User: The site on this target, a BON domain-containing protein from Catenulispora subtropica, mixes leucines and a tryptophan with acidic and basic side chains. How can a nanobody cover the greasy groups while satisfying the charges around them?

Target: LFTRPDAEIRTEILDDVLLRTLWIDPREMDVSVADGVVRMRGTVEARSVAELVERVVRVTDGVVDVVNELGYERDDTGDKPSPGPLHGVFGHRRPPGV

Starting nanobody: QVQLVESGGGLVQTGDSLRLSCAASGRLSGIYNLGWFRQAPGKERELVAAIYVRSDKTYYADFAKGRFTISRDNAKNMLYLRMSSLKPEDTAVYYCAALGLDSSSSSYSLQHYWGQGTQVTVSS

Predicted structure:
Amino acid sequence: LFTRPDAEIRTEILDDVLLRTLWIDPREMDVSVADGVVRMRGTVEARSVAELVERVVRVTDGVVDVVNELGYERDDTGDKPSPGPLHGVFGHRRPPGV
Amino acid sequence: QVQLVESGGGLVQTGDSLRLSCAASGRLSGIYNLGWFRQAPGKERELVAAIYVRSDKTYYADFAKGRFTISRDNAKNMLYLRMSSLKPEDTAVYYCAALGLDSSSSSYSLQHYWGQGTQVTVSS
């Protein structure tokens, strides 16, 4: 049985997901990976960002589960519908209604 | 659906300052990050600076701290990068970029939008 090493998963989350894809400074967040379970701690600017980070991390290859302990400075989600699953490699499909 | 147009690049001398501008148009309501990236010949594109639209909190790469300033004008839909104390290693194509969520349905898509780039060349 082959599994992705936790260190590889962590590096992809820091470099590819947070920095390159989401433009979030990885140094402002604690990310740990154990047996494919990703734990995230820290504070982000808004609740929508915290939720977006979790959704993108959850679809990263090798991730089994996410424990999202991110805090946020403001709750900006009050008027929006709950989002569905995030599309892979990000933005691949057009939303309905366009 | 978002269009980004950079301007302000050019040839300058070491130590000079230069301000890049980026005009944004189209469907801007879903944009939550704006940023500048650069790509030097033979190198990967790298993040220079970003600004979070809702909080105005900024991020700077280490090479940019203390020399570059990102800012924006919401009324004009403009993003700026003021670069000072320029060095030859700052020579690159600079790209304006936007990160958006399309939330027009019960699911959403993450979208990256890029300008065409503007060349900055810093001579010794």

Advisor: Burying hydrocarbon is generally favorable, whereas taking a charge out of water is costly unless it finds a partner. All structures and binding effects here are computed, not measured, and may be mistaken. The starting nanobody has no reliably predicted placement on the target. It is the first parent, meaning the best design so far, against which each variant is judged. Numbering runs sequentially along each chain, without an antibody scheme.

User: Does L110M, in the binder's CDR3 loop, make it stickier to the target?

Advisor: No, it is predicted to be about equally sticky. Methionine keeps the position greasy and adds flexibility, but neither version is placed well enough to assign contacts.

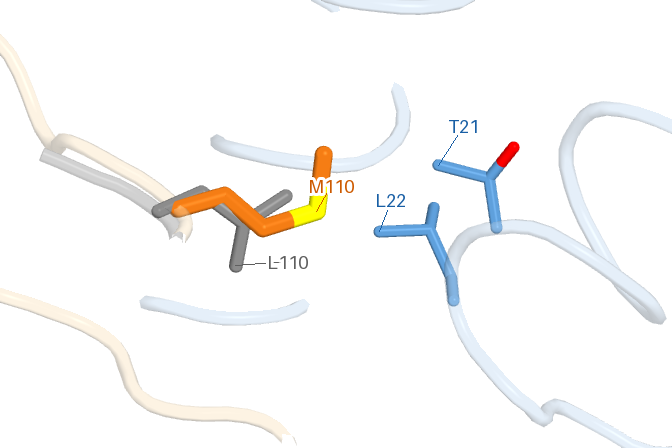
L110M near target T21 and L22, with the old side chain gray, the new one orange and target residues blue. Only one of the repeated predictions is pictured each time, with dashes for its possible hydrogen bonds; only those that persist from model to model count as bonds in the text.

User: Should I prioritize G35I, in CDR1, when choosing which binders to make?

Advisor: No, deprioritize it; predicted binding falls. A branched side chain might crowd the space around the glycine, though there is no dependable pose to support that guess.

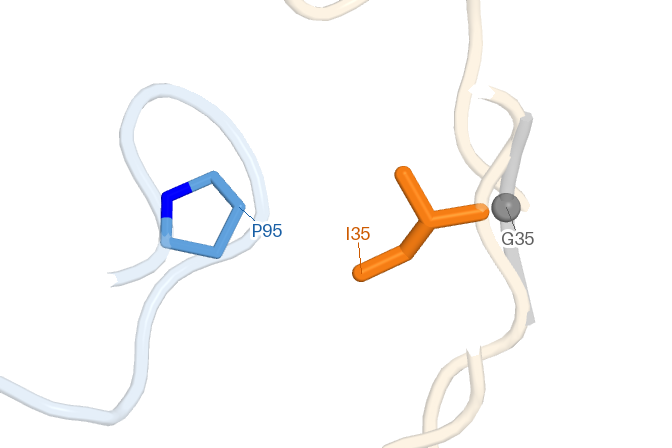
G35I with target P95.

User: Does L99T, in CDR3, leave binding unchanged?

Advisor: No, modelled binding goes down. Threonine is shorter and more polar than leucine, but with both placements uncertain, contacts cannot explain the drop.

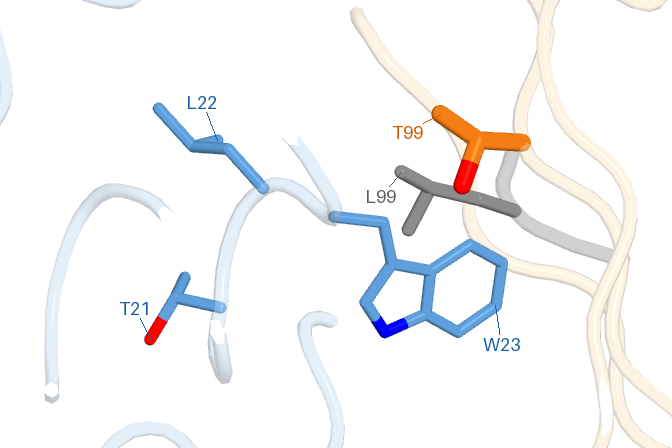
L99T with target T21, L22 and W23.

User: How does binding shift, if at all, with S105G in CDR3?

Advisor: It doesn't appreciably shift in the prediction. Glycine removes a hydroxyl and frees the backbone, and the binder's placement stays unresolved.

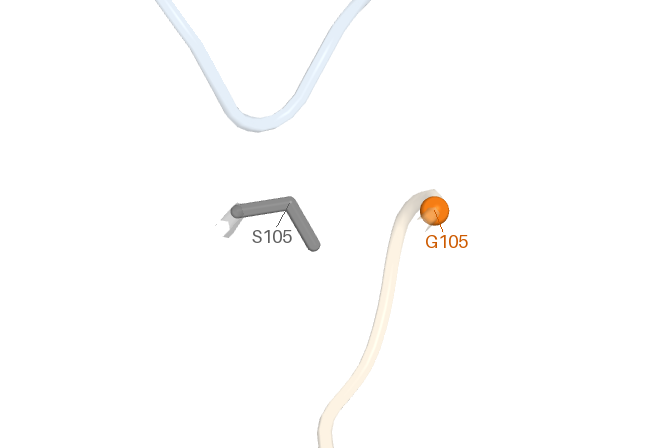
S105G, with no target residue near enough to draw.

User: What is the expected affinity change for S103A, also in CDR3?

Advisor: None to speak of is expected. Trimming serine to a methyl group leaves the pose uncertain, and the starting design remains the parent.

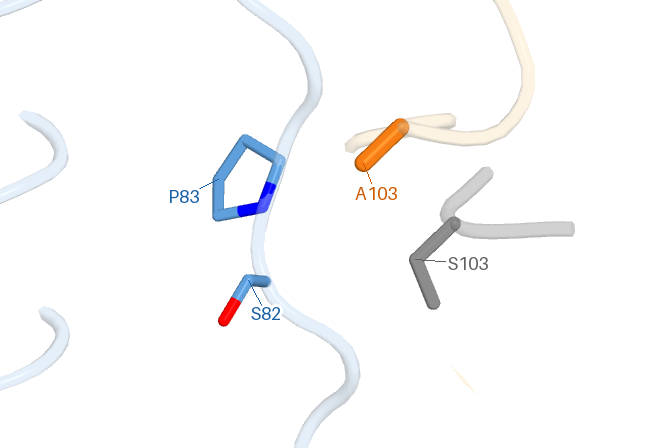
S103A with target S82 and P83.

User: Does S103I, at that same serine, make the binder stickier?

Advisor: Yes, it is predicted to be stickier, and a well-defined pose emerges. Binder I103 rests against target D76, while its backbone hydrogen-bonds to target K80. Since alanine makes no difference, losing the hydroxyl is probably not enough; isoleucine's branched bulk may add packing and steady the loop. This variant becomes the parent.

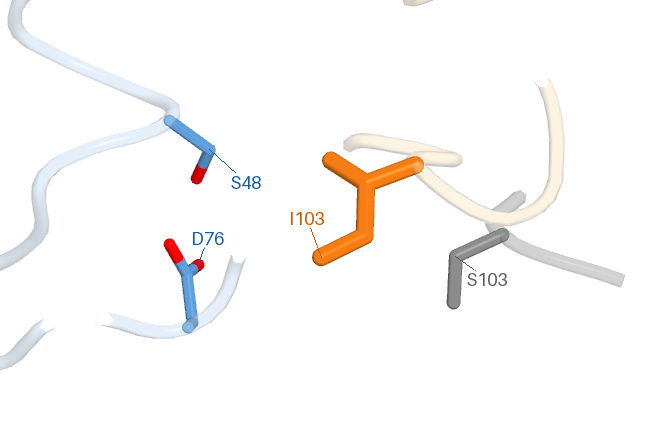
S103I with target S48 and D76.

User: In this parent, binder L99 lies against target L22 and W23. Should I prioritize L99I?

Advisor: No, computed binding falls, and the pose becomes unreliable. Isoleucine is as large and greasy as leucine but branches nearer the backbone, which suggests that this patch selects for shape too.

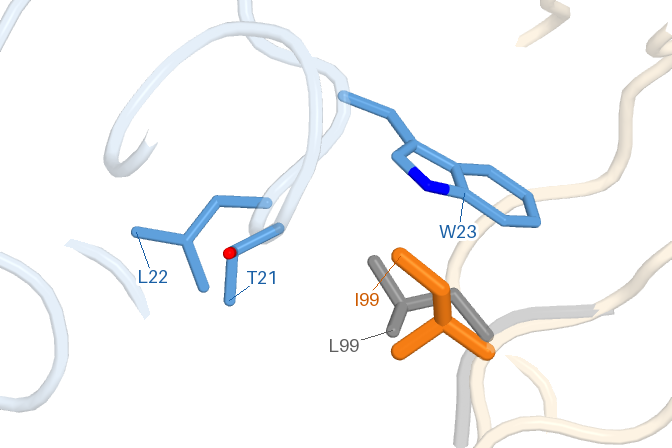
L99I with target T21, L22 and W23.

User: Y108, in CDR3, touches target S48 and hydrogen-bonds to target E51. Does Y108N leave binding unchanged?

Advisor: No, predicted binding goes down, with no clear placement left. Asparagine can form hydrogen bonds, but it is probably too short to reproduce tyrosine's reach and packing.

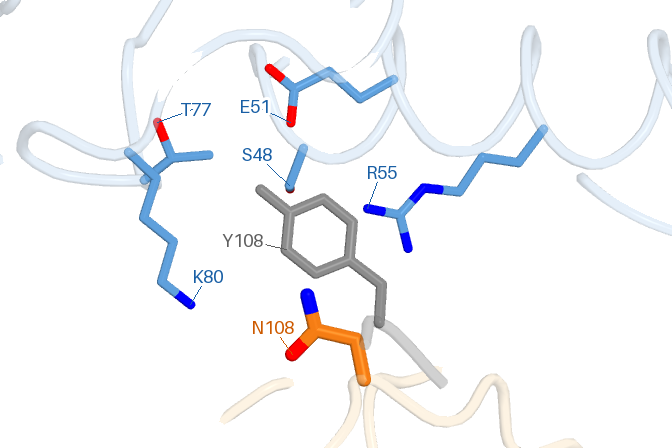
Y108N with target S48, E51, R55, T77 and K80.

User: Y52, in CDR2, leans on target E45. Can you tell me how binding shifts with Y52S?

Advisor: Modelled binding holds about level. The serine hydrogen-bonds to target E45, while elsewhere the backbone of binder Y60 loses its hydrogen bond to target R27. The new polar contact may offset what is lost. The parent keeps tyrosine.

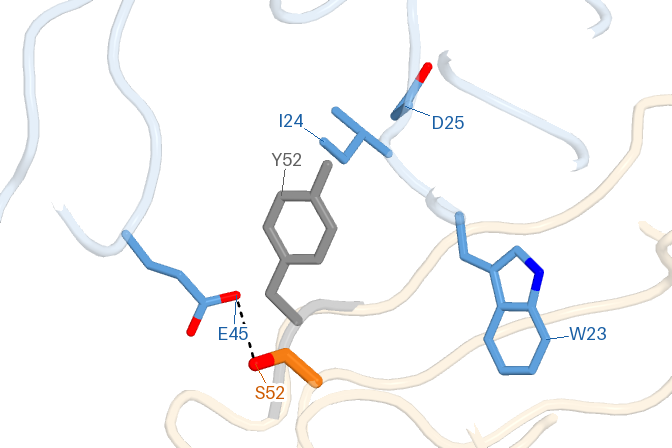
Y52S with target W23, I24, D25 and E45.

User: Returning to binder Y108 and its contacts with target S48 and E51, what affinity change is expected for Y108S?

Advisor: A decrease is expected, and the pose is no longer trustworthy. Serine retains a hydroxyl, so together with the asparagine result, this suggests that the ring matters, as packing surface or as a spacer holding the hydroxyl out to the carboxylate.

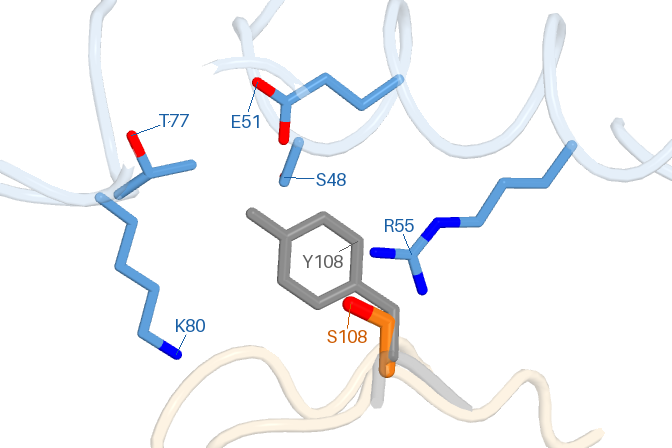
Y108S with target S48, E51, R55, T77 and K80.

User: Does L99F, replacing the binder leucine against target L22 and W23, make it stickier?

Advisor: No, it is predicted to be far less sticky, and it has no settled placement. The rigid ring may overfill the space. Threonine and isoleucine also fall short here, so leucine's particular shape seems to count.

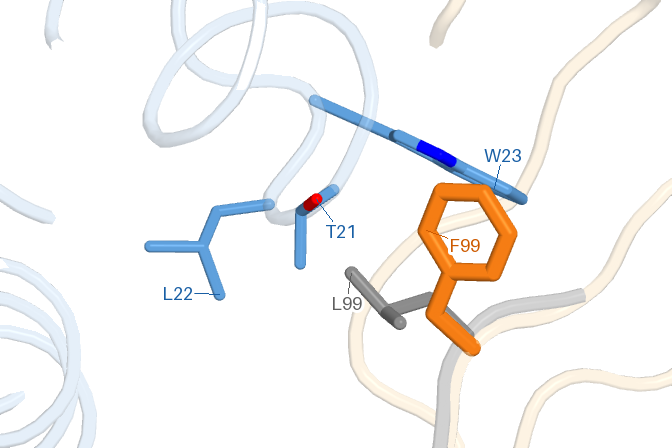
L99F with target T21, L22 and W23.

User: A97, at the base of CDR3, also touches target W23. Should I prioritize A97D?

Advisor: No, deprioritize it; predicted binding falls sharply, and the complex is poorly defined. Aspartate likely forces extra bulk and a poorly hydrated charge against the tryptophan, where a methyl group fits.

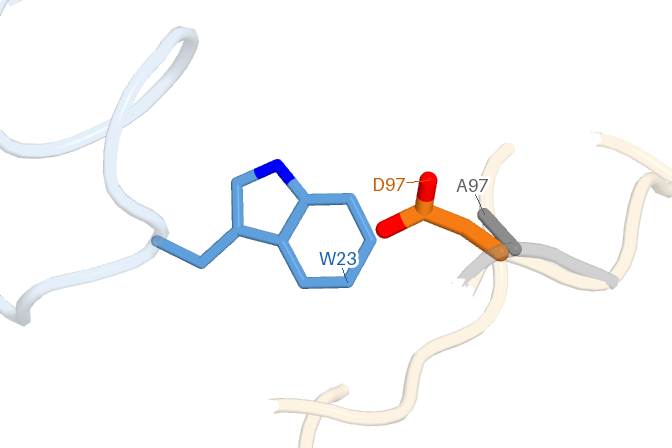
A97D with target W23.

User: L101, in CDR3, sits against S48 and L52 on a target helix. Does L101F leave binding unchanged?

Advisor: No, computed binding goes far down, and no reliable pose remains. Both side chains are hydrophobic, so the likely problem is fitting a broad, flat ring against this helix.

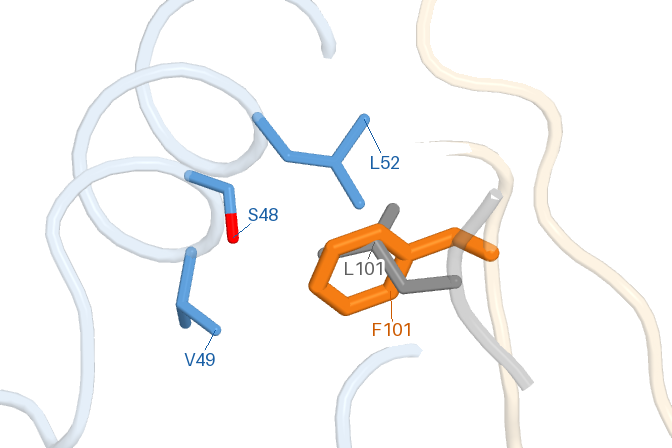
L101F with target S48, V49 and L52.

User: R54, in CDR2, contacts target R74, putting positive charges close together. How does binding shift with R54G?

Advisor: It doesn't noticeably shift in the model. Glycine makes no consistent target contact, so relief from repulsion may cancel the lost packing, or the position may simply contribute little.

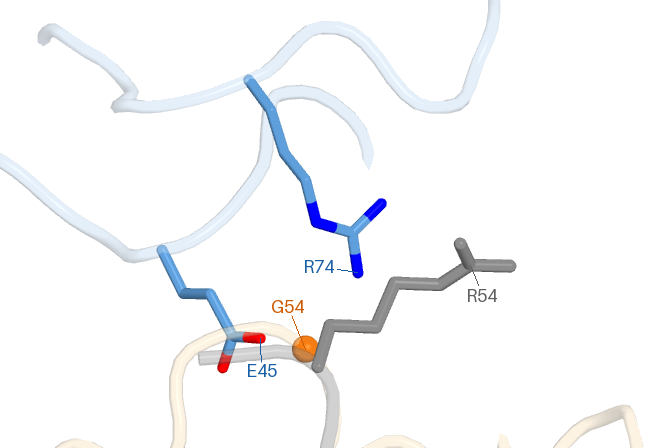
R54G with target E45 and R74.

User: What is the expected affinity change for R54N, at that same contact with target R74?

Advisor: Essentially none is predicted. Asparagine touches target R74 without a charge. Elsewhere, binder W114 gains contact with target P96, and the backbone bond from binder Y60 to target R27 disappears. Neither replacement helps, so the like charges are probably a small burden, and R54 stays.

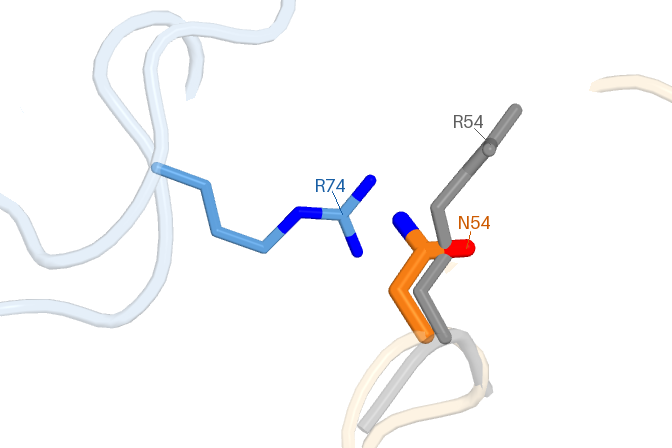
R54N with target R74.

User: Y32, in CDR1, rests on target V49. Does Y32I make the binder stickier?

Advisor: Yes, stickier by prediction, although isoleucine only grazes V49. The neighboring binder residue N33 gains a hydrogen bond to the backbone of target L22, while binder Y60 loses its backbone bond to target R27. The benefit may be indirect, with removal of the ring letting CDR1 settle differently. The parent is now Y32I/S103I.

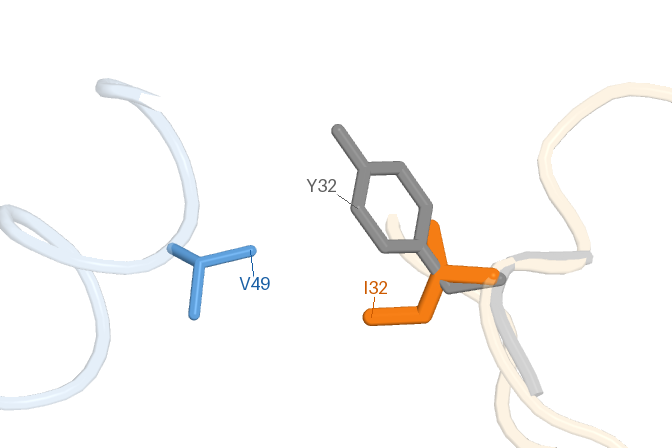
Y32I with target V49.

User: Y59, in CDR2, lies against target L19 and D25. Should I prioritize Y59W?

Advisor: No, modelled binding falls. Tryptophan keeps both contacts, and others appear: binder F37 touches target P95, binder E44 forms a salt bridge with target R94, and binder R45 hydrogen-bonds to the backbone of target P96. These gains don't explain the decline, a reminder that more contacts need not mean a better design.

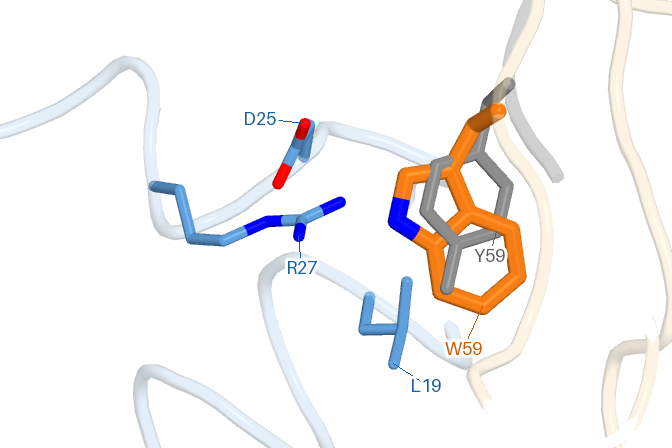
Y59W with target L19, D25 and R27.

User: N33, in CDR1, touches target W23 besides bonding to the backbone of target L22. Does N33R leave binding unchanged?

Advisor: No, predicted binding goes up greatly. Arginine keeps both interactions and adds a salt bridge with target E45, which loses its hydrogen bond to binder S55. The long side chain probably suits this boundary between greasy and charged surface, lying along the tryptophan while its tip reaches the glutamate. The change joins the parent.

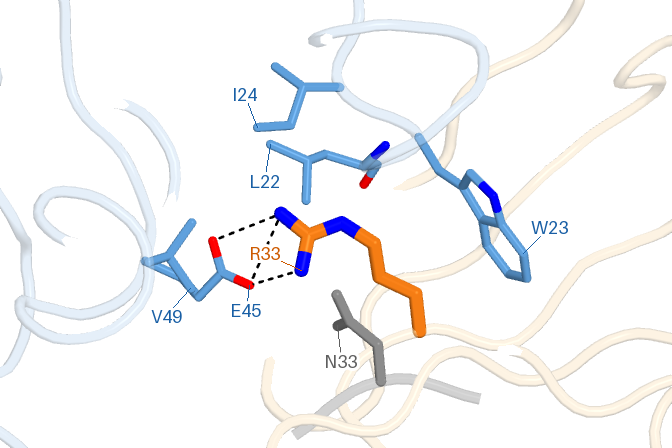
N33R with target L22, W23, I24, E45 and V49.

User: S107, in CDR3, hydrogen-bonds through its backbone to target R55. What is the expected affinity change for S107E?

Advisor: None to speak of in the prediction. Glutamate only brushes R55, forming no salt bridge, and the backbone bond is no longer seen. Nearby opposite charges may offer little without suitable geometry. The parent keeps serine.

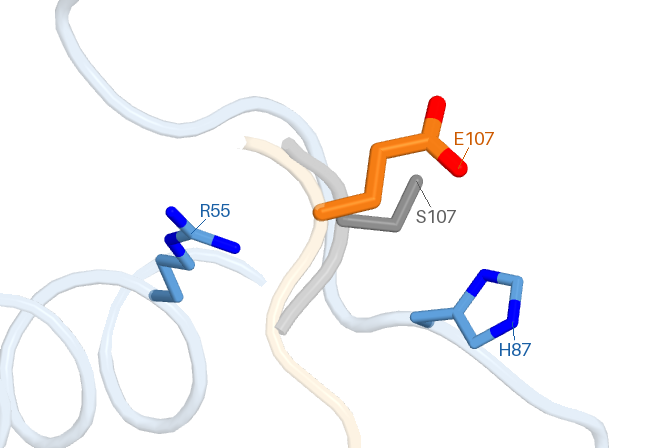
S107E with target R55 and H87.

User: Which design comes out best overall?

Advisor: It is Y32I/N33R/S103I, predicted to bind far better than the start, with a confidently modelled interface.

Final nanobody: QVQLVESGGGLVQTGDSLRLSCAASGRLSGIIRLGWFRQAPGKERELVAAIYVRSDKTYYADFAKGRFTISRDNAKNMLYLRMSSLKPEDTAVYYCAALGLDISSSSYSLQHYWGQGTQVTVSS

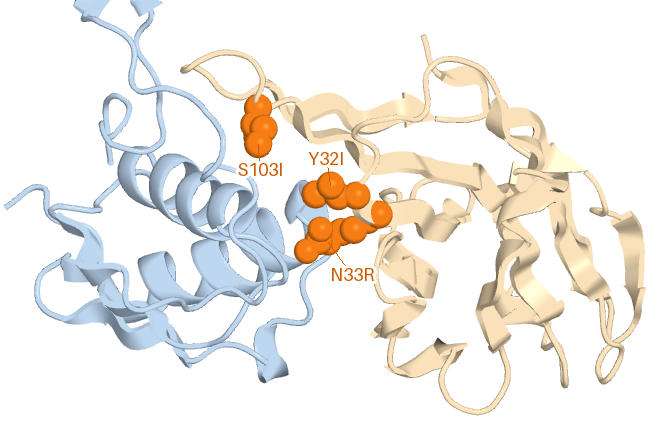
The final complex, with the target pale blue, the binder pale orange and the side chains changed by Y32I/N33R/S103I as orange spheres.

User: What does this target want from a binder?

Advisor: The predictions favor a closely fitted cover over target L22 and W23. Binder R33, A97 and L99 meet the tryptophan, along with F37, L47, A50 and H112, whose contributions are untested. Position 97 appears to need a small nonpolar side chain, and position 99 leucine. At 33, arginine is favored, combining that packing with a bond to the target backbone and a salt bridge to target E45.

Along the target helix bearing S48, E51 and L52, the models favor binder leucine at 101 and tyrosine at 108. They also favor isoleucine at binder 103, against target D76, and at binder 32, where it may help its neighbor engage. Binder positions 52, 54 and 107 tolerate the replacements tried, without gain.

The changes to avoid in the binder, on these predictions, are phenylalanine at 99 or 101, branching near the backbone at 99, aspartate at 97, short polar residues at 108, tryptophan at 59 and, judging from the starting design alone, isoleucine at 35. Overall, they favor matching the shape of the greasy patch and adding charge where it can reach a partner.